Client: How does the starting design sit on its target, a DUF2147 domain-containing protein from Gammaproteobacteria?

Target sequence: MKYLISLALTLFPISSFAMVDEYQLEQLIGWTLLESKQIEGYITESGERSDDFEGCDFDMRVFFTDGTTVTCNSYGYQYAFMPKALIFGKSVNYKGKQFTLYKMLVQNQLYDIN

Starting minibinder: NNLTEEEYEQFIANQLQKSQSNEVVEYVDKYISEFTREDIKEVKRALDAYARSGGSPEAFEEFKRQVEEIRRRRQQ

Predicted starting complex, target first:
């Protein structure tokens, strides 16, 4: 007598979260969350344009859906299509003049920007 | 070099983002007038590497050596 073992494929949803780890958050101590924007694309210094986000390179321009831009001041690779970016700011004094510093957080990557 | 005031201020802000002390920023500030815009990109990369190293005295000496190499190329 053959017994039939029905193997039920249990499809567990695999949820992938873009997570900011504690290390990235620690680097933001003393910084103020200023804005949330959506990245539309980037333009390299040589003028090469993309509608994806592939991280930062020095002097790359990242543009947002609201028509504003920022300039990268650090290097890092990631790939995302139209990801959300969180913009942080901090004021510092140098030689009697006040400067505003900016950082951009995209998923789990933190970039220095202008 | 021909940096505008805005470009200079953006450069200083960029260095302050990465530096753990004003000494490092002041070192680069001392020589910035000697650099081309391409040199400034190289300095930005060197400072980024310094910052990622944790900013040890040994890393600062390496940073200074890299800046001196750039300065020597401008003086040829």
């Amino acid at each position: 007598m053959k017994y039939l073992i029905s193997l039920a494929l249990t499809l567990f949803p695999i949820s992938s979260f873009a997570m900011v780890d504690e290390y990235q958050l620690e680097q933001l101590i003393g910084w103020t969350l200023l804005e949330s924007k959506q990245i539309e694309g980037y333009i390299t210094e040589s003028g090469e344009r993309s509608d994806d986000f592939e991280g930062c390179d020095f002097d790359m321009r990242v543009f947002f859906t609201d028509g504003t831009t920022v300039t990268c001041n650090s290097y890092g690779y990631q790939y995302a299509f139209m990801p959300k970016a969180l913009i942080f700011g901090k004021s510092v004094n140098y030689k009697g003049k006040q400067f505003t510093l900016y950082k951009m957080l995209v998923q789990n990557q933190l970039y220095d920007i202008n | 070099n021909n940096l505008t005031e805005e470009e200079y201020e953006q450069f200083i802000a960029n260095q302050l983002q990465k530096s753990q002390s004003n000494e490092v920023v002041e070192y680069v500030d001392k020589y910035i007038s000697e650099f081309t815009r391409e040199d400034i990109k190289e300095v930005k990369r060197a400072l980024d590497a310094y910052a990622r190293s944790g900013g040890s005295p040994e890393a600062f000496e390496e940073f200074k050596r890299q800046v001196e190499e750039i300065r020597r190329r401008r003086q040829q």

Consultant: All structures and outcomes here are computed, and none is measured. Binder helices 1 and 2 cover the target's Tyr94, Phe99 and Leu101, with acidic side chains pairing with its Lys95 and Lys97. Helix 1 also reaches target Asn73 and Asp112, while helix 3 lies against target Phe58.

Client: What comes of changing the binder with Glu9Arg, Ala13Leu and Lys18His?

Consultant: This trial is predicted to diminish binding sharply. In helix 1, Glu9 pairs with target Lys97, Ala13 grazes target Phe99, and Lys18 pairs with target Asp112. Reversing one charge and largely removing another may cost both salt bridges, but the variant has no reliable pose to confirm it.

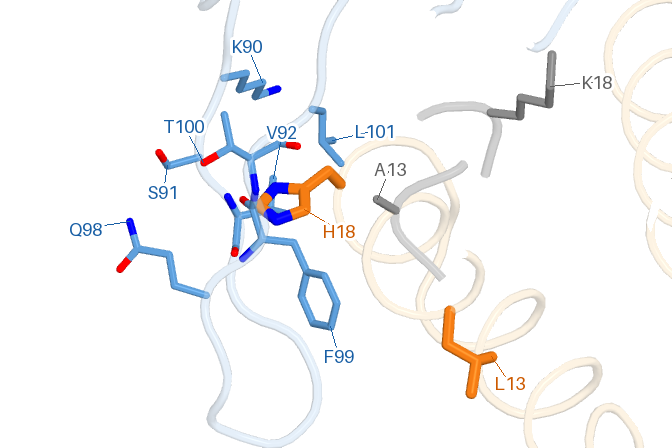
Lys18His and Ala13Leu are shown with target Phe99, Thr100 and Leu101, with old side chains gray, new ones orange and target residues blue. Throughout, dashed lines are the polar contacts of just the one model drawn; the discussion ignores those that don't recur across predictions.

Client: And Glu9Ile with Arg45Lys?

Consultant: The calculation strongly disfavors them. Isoleucine cannot keep the salt bridge to target Lys97, and lysine may not reproduce the hold of helix 3's Arg45 on target Asp57 and Phe58. With the placement uncertain, neither can be singled out.

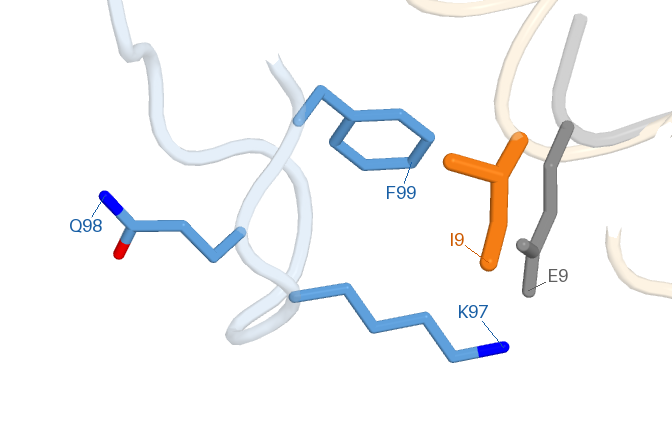
Glu9Ile is shown with target Lys97 and Phe99.

Client: What about Leu16Gln and Gln17His?

Consultant: They are expected to reduce affinity greatly, and no dependable pose emerges. In helix 1, Leu16 rests on target Tyr94, Phe99 and Leu101, a greasy patch that probably suits glutamine poorly. Histidine may also miss Gln17's hydrogen bonds to target Asn73 and nearby backbone.

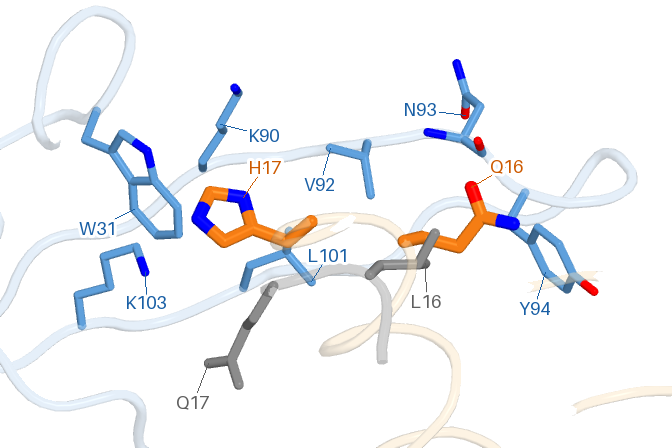
Gln17His and Leu16Gln are shown with target Tyr94, Leu101 and Lys103.

Client: How do Ile12Tyr, Leu16His and Asp48Asn fare?

Consultant: The variant is far less likely to bind, by the model, which cannot place it securely. Ile12 and Leu16 in helix 1 fit against target Tyr94 and Phe99, where rings with polar atoms may fit badly. Neutralizing helix 3's Asp48 could ease repulsion from target Asp112, but any benefit is hidden.

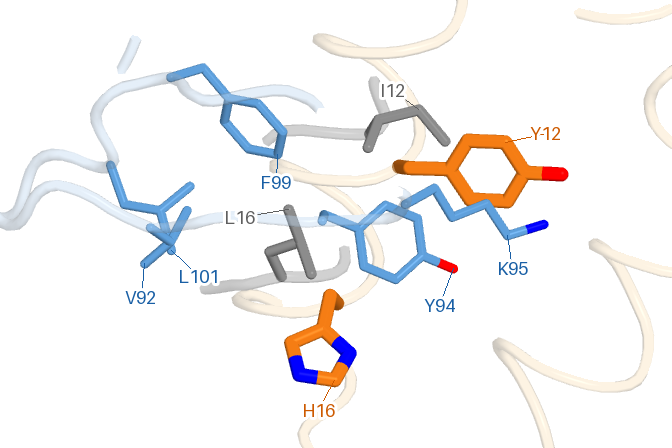
Leu16His and Ile12Tyr are shown with target Tyr94, Phe99 and Leu101.

Client: And Asn14Ser with Asp29Phe?

Consultant: That pair is computed to be highly unfavorable, with an unresolved pose. Helix 1's Asn14 hydrogen-bonds to target Asn73 and Asn114, which serine may be too short to reach. Phenylalanine cannot replace the hydrogen bond and salt bridge from helix 2's Asp29 to target Tyr94 and Lys95.

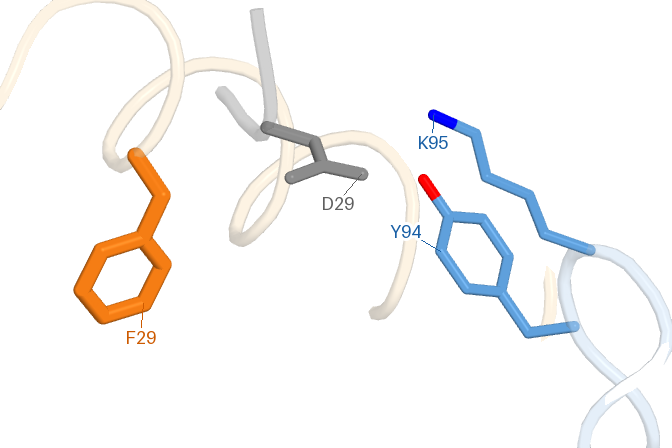
Asp29Phe is shown with target Tyr94 and Lys95.

Client: What do Glu26Gln, Lys41Leu and Asp48Arg do?

Consultant: They are predicted to diminish binding. Glu26 in helix 2 leans on target Tyr94. In helix 3, leucine forfeits Lys41's pairing with target Glu45, while arginine at 48 might attract target Asp112 or crowd target Phe58. No trustworthy pose settles the matter.

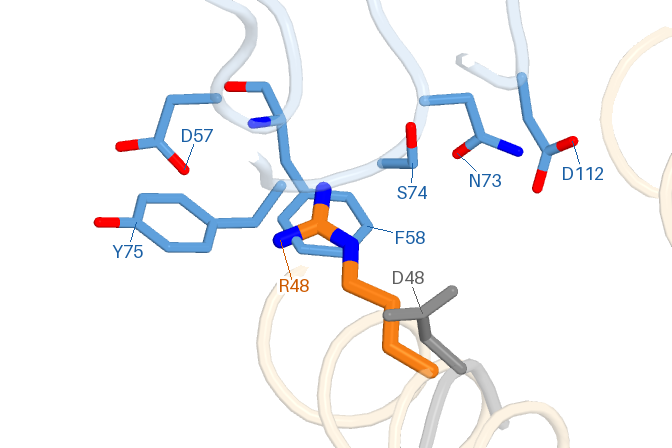
Asp48Arg is shown with target Asp57, Phe58 and Asp112.

Client: What about Asn22Leu and Gly55Arg?

Consultant: These are expected to enhance affinity greatly, and the variant becomes the parent sequence. In helix 2, Asn22 only brushes target Tyr94, whereas leucine nestles against both it and target Val92. In a loop, Gly55 has no lasting contact, whereas arginine hydrogen-bonds to target Asn73 and pairs with target Asp112. Both plausibly help. The binder also shifts, losing contacts such as its Glu5 bridge to target Lys97.

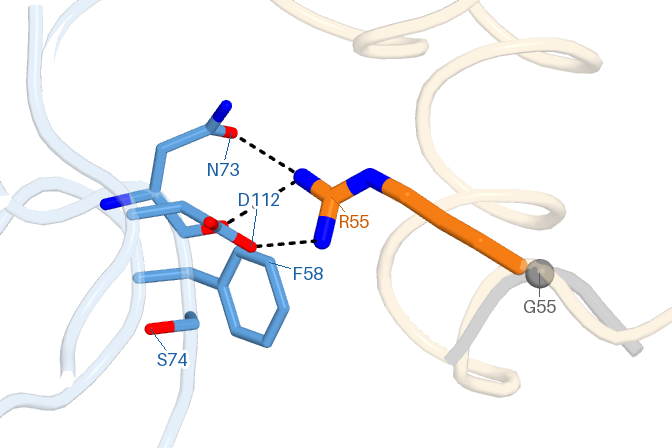
Gly55Arg is shown with target Asn73 and Asp112.

Client: From there, what of Lys18Asp and Glu26Arg?

Consultant: The calculation disfavors them. Position 18 barely meets the target either way, and position 26 still lies on target Tyr94, so contacts explain little. Losing a positive charge near target Asp59 might matter.

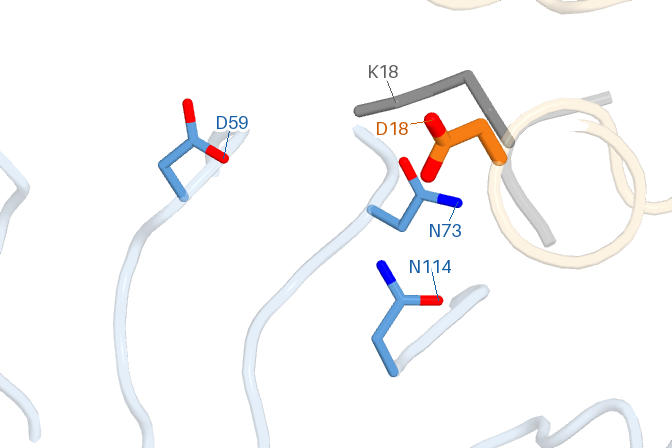
Lys18Asp is shown with target Asp59, Asn73 and Asn114.

Client: And Glu9Leu with Arg37Gln?

Consultant: Predicted binding is essentially unchanged, so the parent sequence stays. Leucine trades the salt bridge to target Lys97 for nonpolar contact with it. Position 37 in helix 3 stays clear of the target, while binder Arg52 gains a bridge to target Glu45.

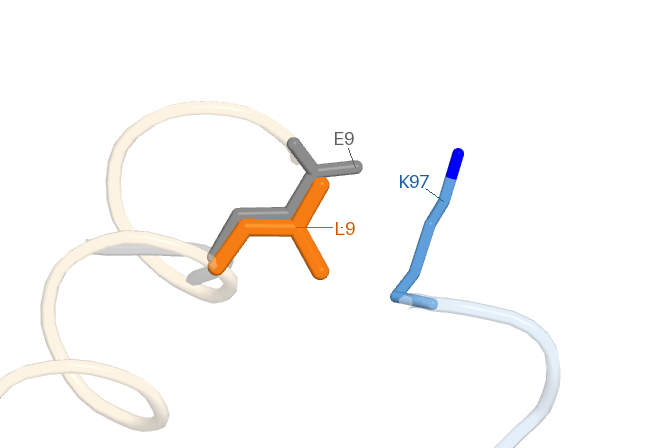
Glu9Leu is shown with target Lys97.

Client: How about Gln17Glu and Arg55Tyr?

Consultant: They are computed to be very unfavorable. Tyrosine loses the arginine's links to target Asn73 and Asp112. The binder sits differently, with position 17 exchanging its backbone hydrogen bond to target Asn73 for contacts including a salt bridge to target Lys90. That new bridge evidently does not compensate.

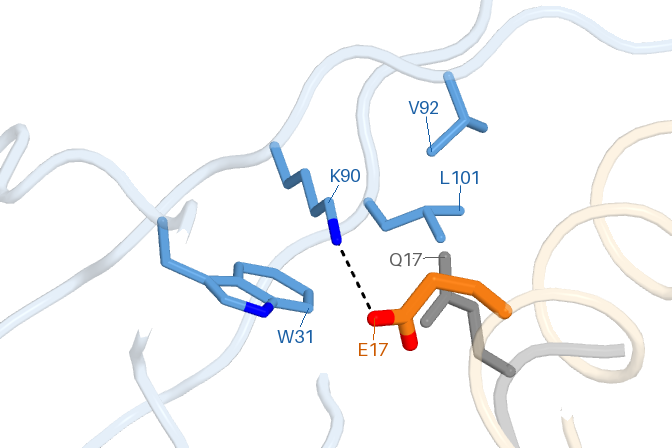
Gln17Glu is shown with target Trp31, Lys90 and Leu101.

Client: What happens with Gln17Ser and Lys18Leu?

Consultant: This variant is much less likely to bind, by the model. Serine hydrogen-bonds to target Lys103 and Asp112, and leucine lies against the same aspartate. However, binder positions 17 and 55 each lose a hydrogen bond to target Asn73, which may outweigh the additions.

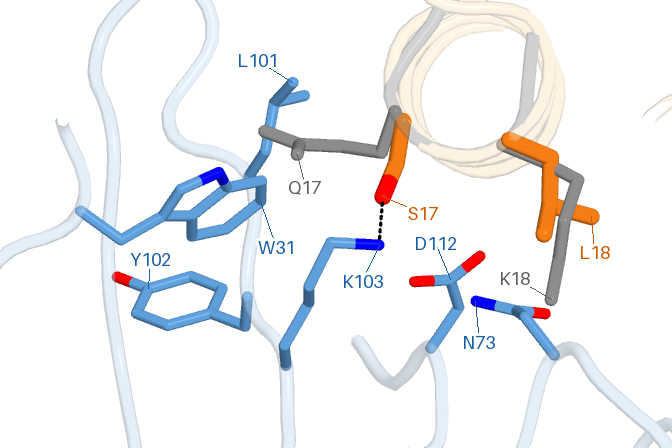
Gln17Ser and Lys18Leu are shown with target Asn73, Lys103 and Asp112.

Client: And Tyr8Ile, Leu16Ser and Gln20Met?

Consultant: They are expected to reduce affinity steeply, leaving the pose in doubt. Tyr8 in helix 1 hardly reaches the target, and the loop's Gln20 rests on target Asp112. Small, polar serine probably leaves target Val92, Phe99 and Leu101 poorly covered, though that change is not isolated.

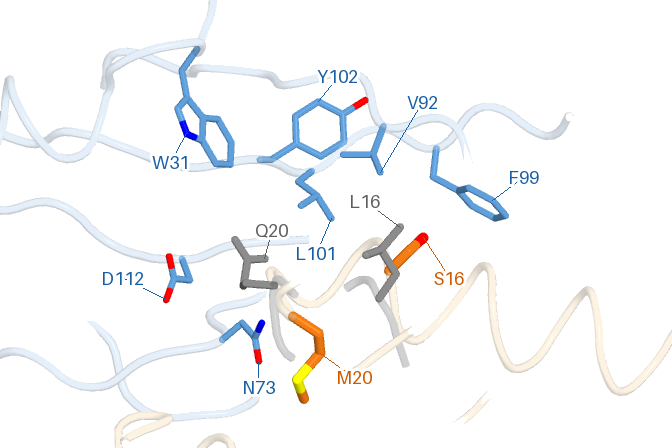
Gln20Met and Leu16Ser are shown with target Val92, Phe99, Leu101 and Asp112.

Client: What about Glu26Asp with Arg55His?

Consultant: The pair is disfavored by the calculation. Aspartate turns packing on target Tyr94 into a hydrogen bond. Histidine, shorter than arginine and mostly neutral, loses target Asn73 and only skims target Asp112, which is the likelier cost.

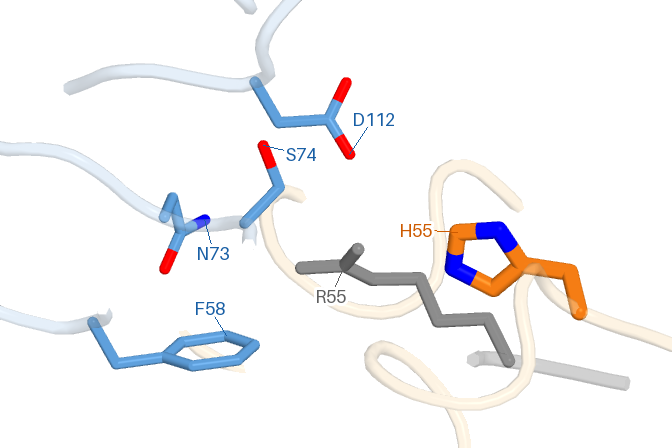
Arg55His is shown with target Asn73 and Asp112.

Client: How do Glu9Leu, Ala13Asn and Lys30Asp fare?

Consultant: They are predicted to boost binding, and this becomes the parent sequence. Leu9 again lies on target Lys97, Asn13 keeps alanine's contact with target Phe99, and position 30 in helix 2 makes no steady contact. Binder Glu5 regains target Lys97, and binder Arg52 pairs with target Glu45. Since Glu9Leu also appears in a neutral trial, it cannot simply take the credit.

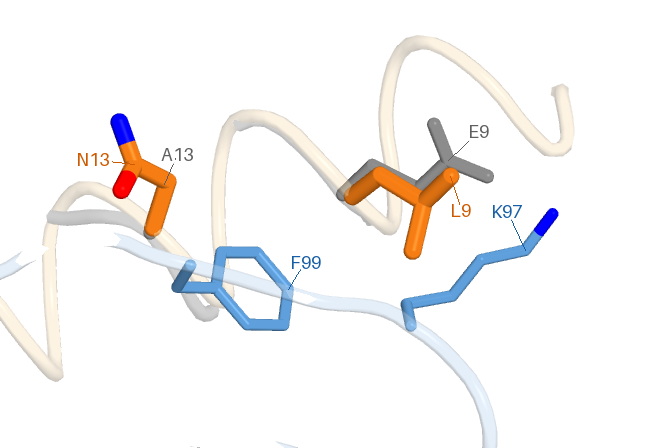
Glu9Leu and Ala13Asn are shown with target Lys97 and Phe99.

Client: And Lys18Gly with Gln20Arg?

Consultant: The calculation weighs heavily against them. Lys18 pairs with target Asp59 in this parent sequence, whereas glycine offers only a backbone hydrogen bond to target Asp112 and may loosen the helix. Arginine loses Gln20's contact with target Asp112. The binder shifts, and its Leu16 leaves target Val92.

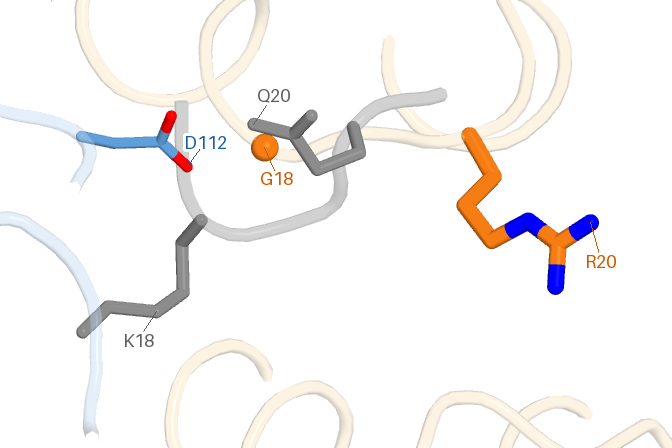
Gln20Arg and Lys18Gly are shown with target Asp112.

Client: What of Leu22Asn, Asp29Gln and Ala51Tyr?

Consultant: They are computed to be strongly unfavorable, with no convincing pose. Asparagine probably surrenders Leu22's cover of target Val92 and Tyr94, and glutamine lacks Asp29's charge for target Lys95. In helix 3, tyrosine might crowd target Phe58, which Ala51 just grazes.

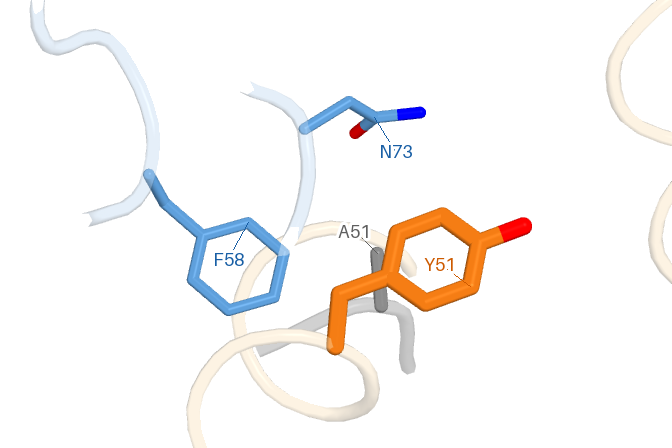
Ala51Tyr is shown with target Phe58 and Asn73.

Client: Which design comes out best overall?

Consultant: The one carrying Glu9Leu, Ala13Asn, Asn22Leu, Lys30Asp and Gly55Arg. It is expected to bind far better than the start, and its interface is modelled with confidence.

Final sequence: NNLTEEEYLQFINNQLQKSQSLEVVEYVDDYISEFTREDIKEVKRALDAYARSGRSPEAFEEFKRQVEEIRRRRQQ

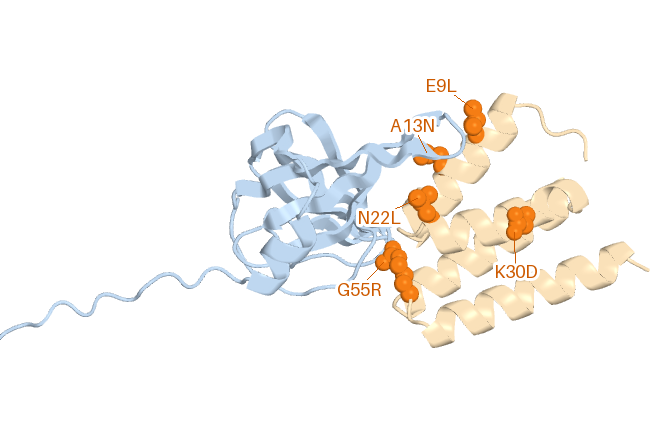
The final complex shows the target in pale blue, the binder in pale orange and side chains that differ from the start as orange spheres.

Client: So what does this target want?

Consultant: The predictions favor aliphatic side chains at binder positions 12, 16 and 22, covering the target's strand residues Val92, Tyr94, Phe99 and Leu101. Beside that patch, they favor binder Asp29 and Glu5 facing target Lys95 and Lys97. The target's acidic residues suit positive partners: Arg55 for Asp112, Lys18 for Asp59, and Arg52 for Glu45 and Asp59. Binder Gln17 and Arg55 supply hydrogen bonds to target Asn73.

Variants that make position 16 polar, remove the charge at 29, or replace Gln17, Lys18 or Arg55 all fare worse in the calculation. Those moves look best avoided, although each comes with other changes, so its individual effect remains an inference.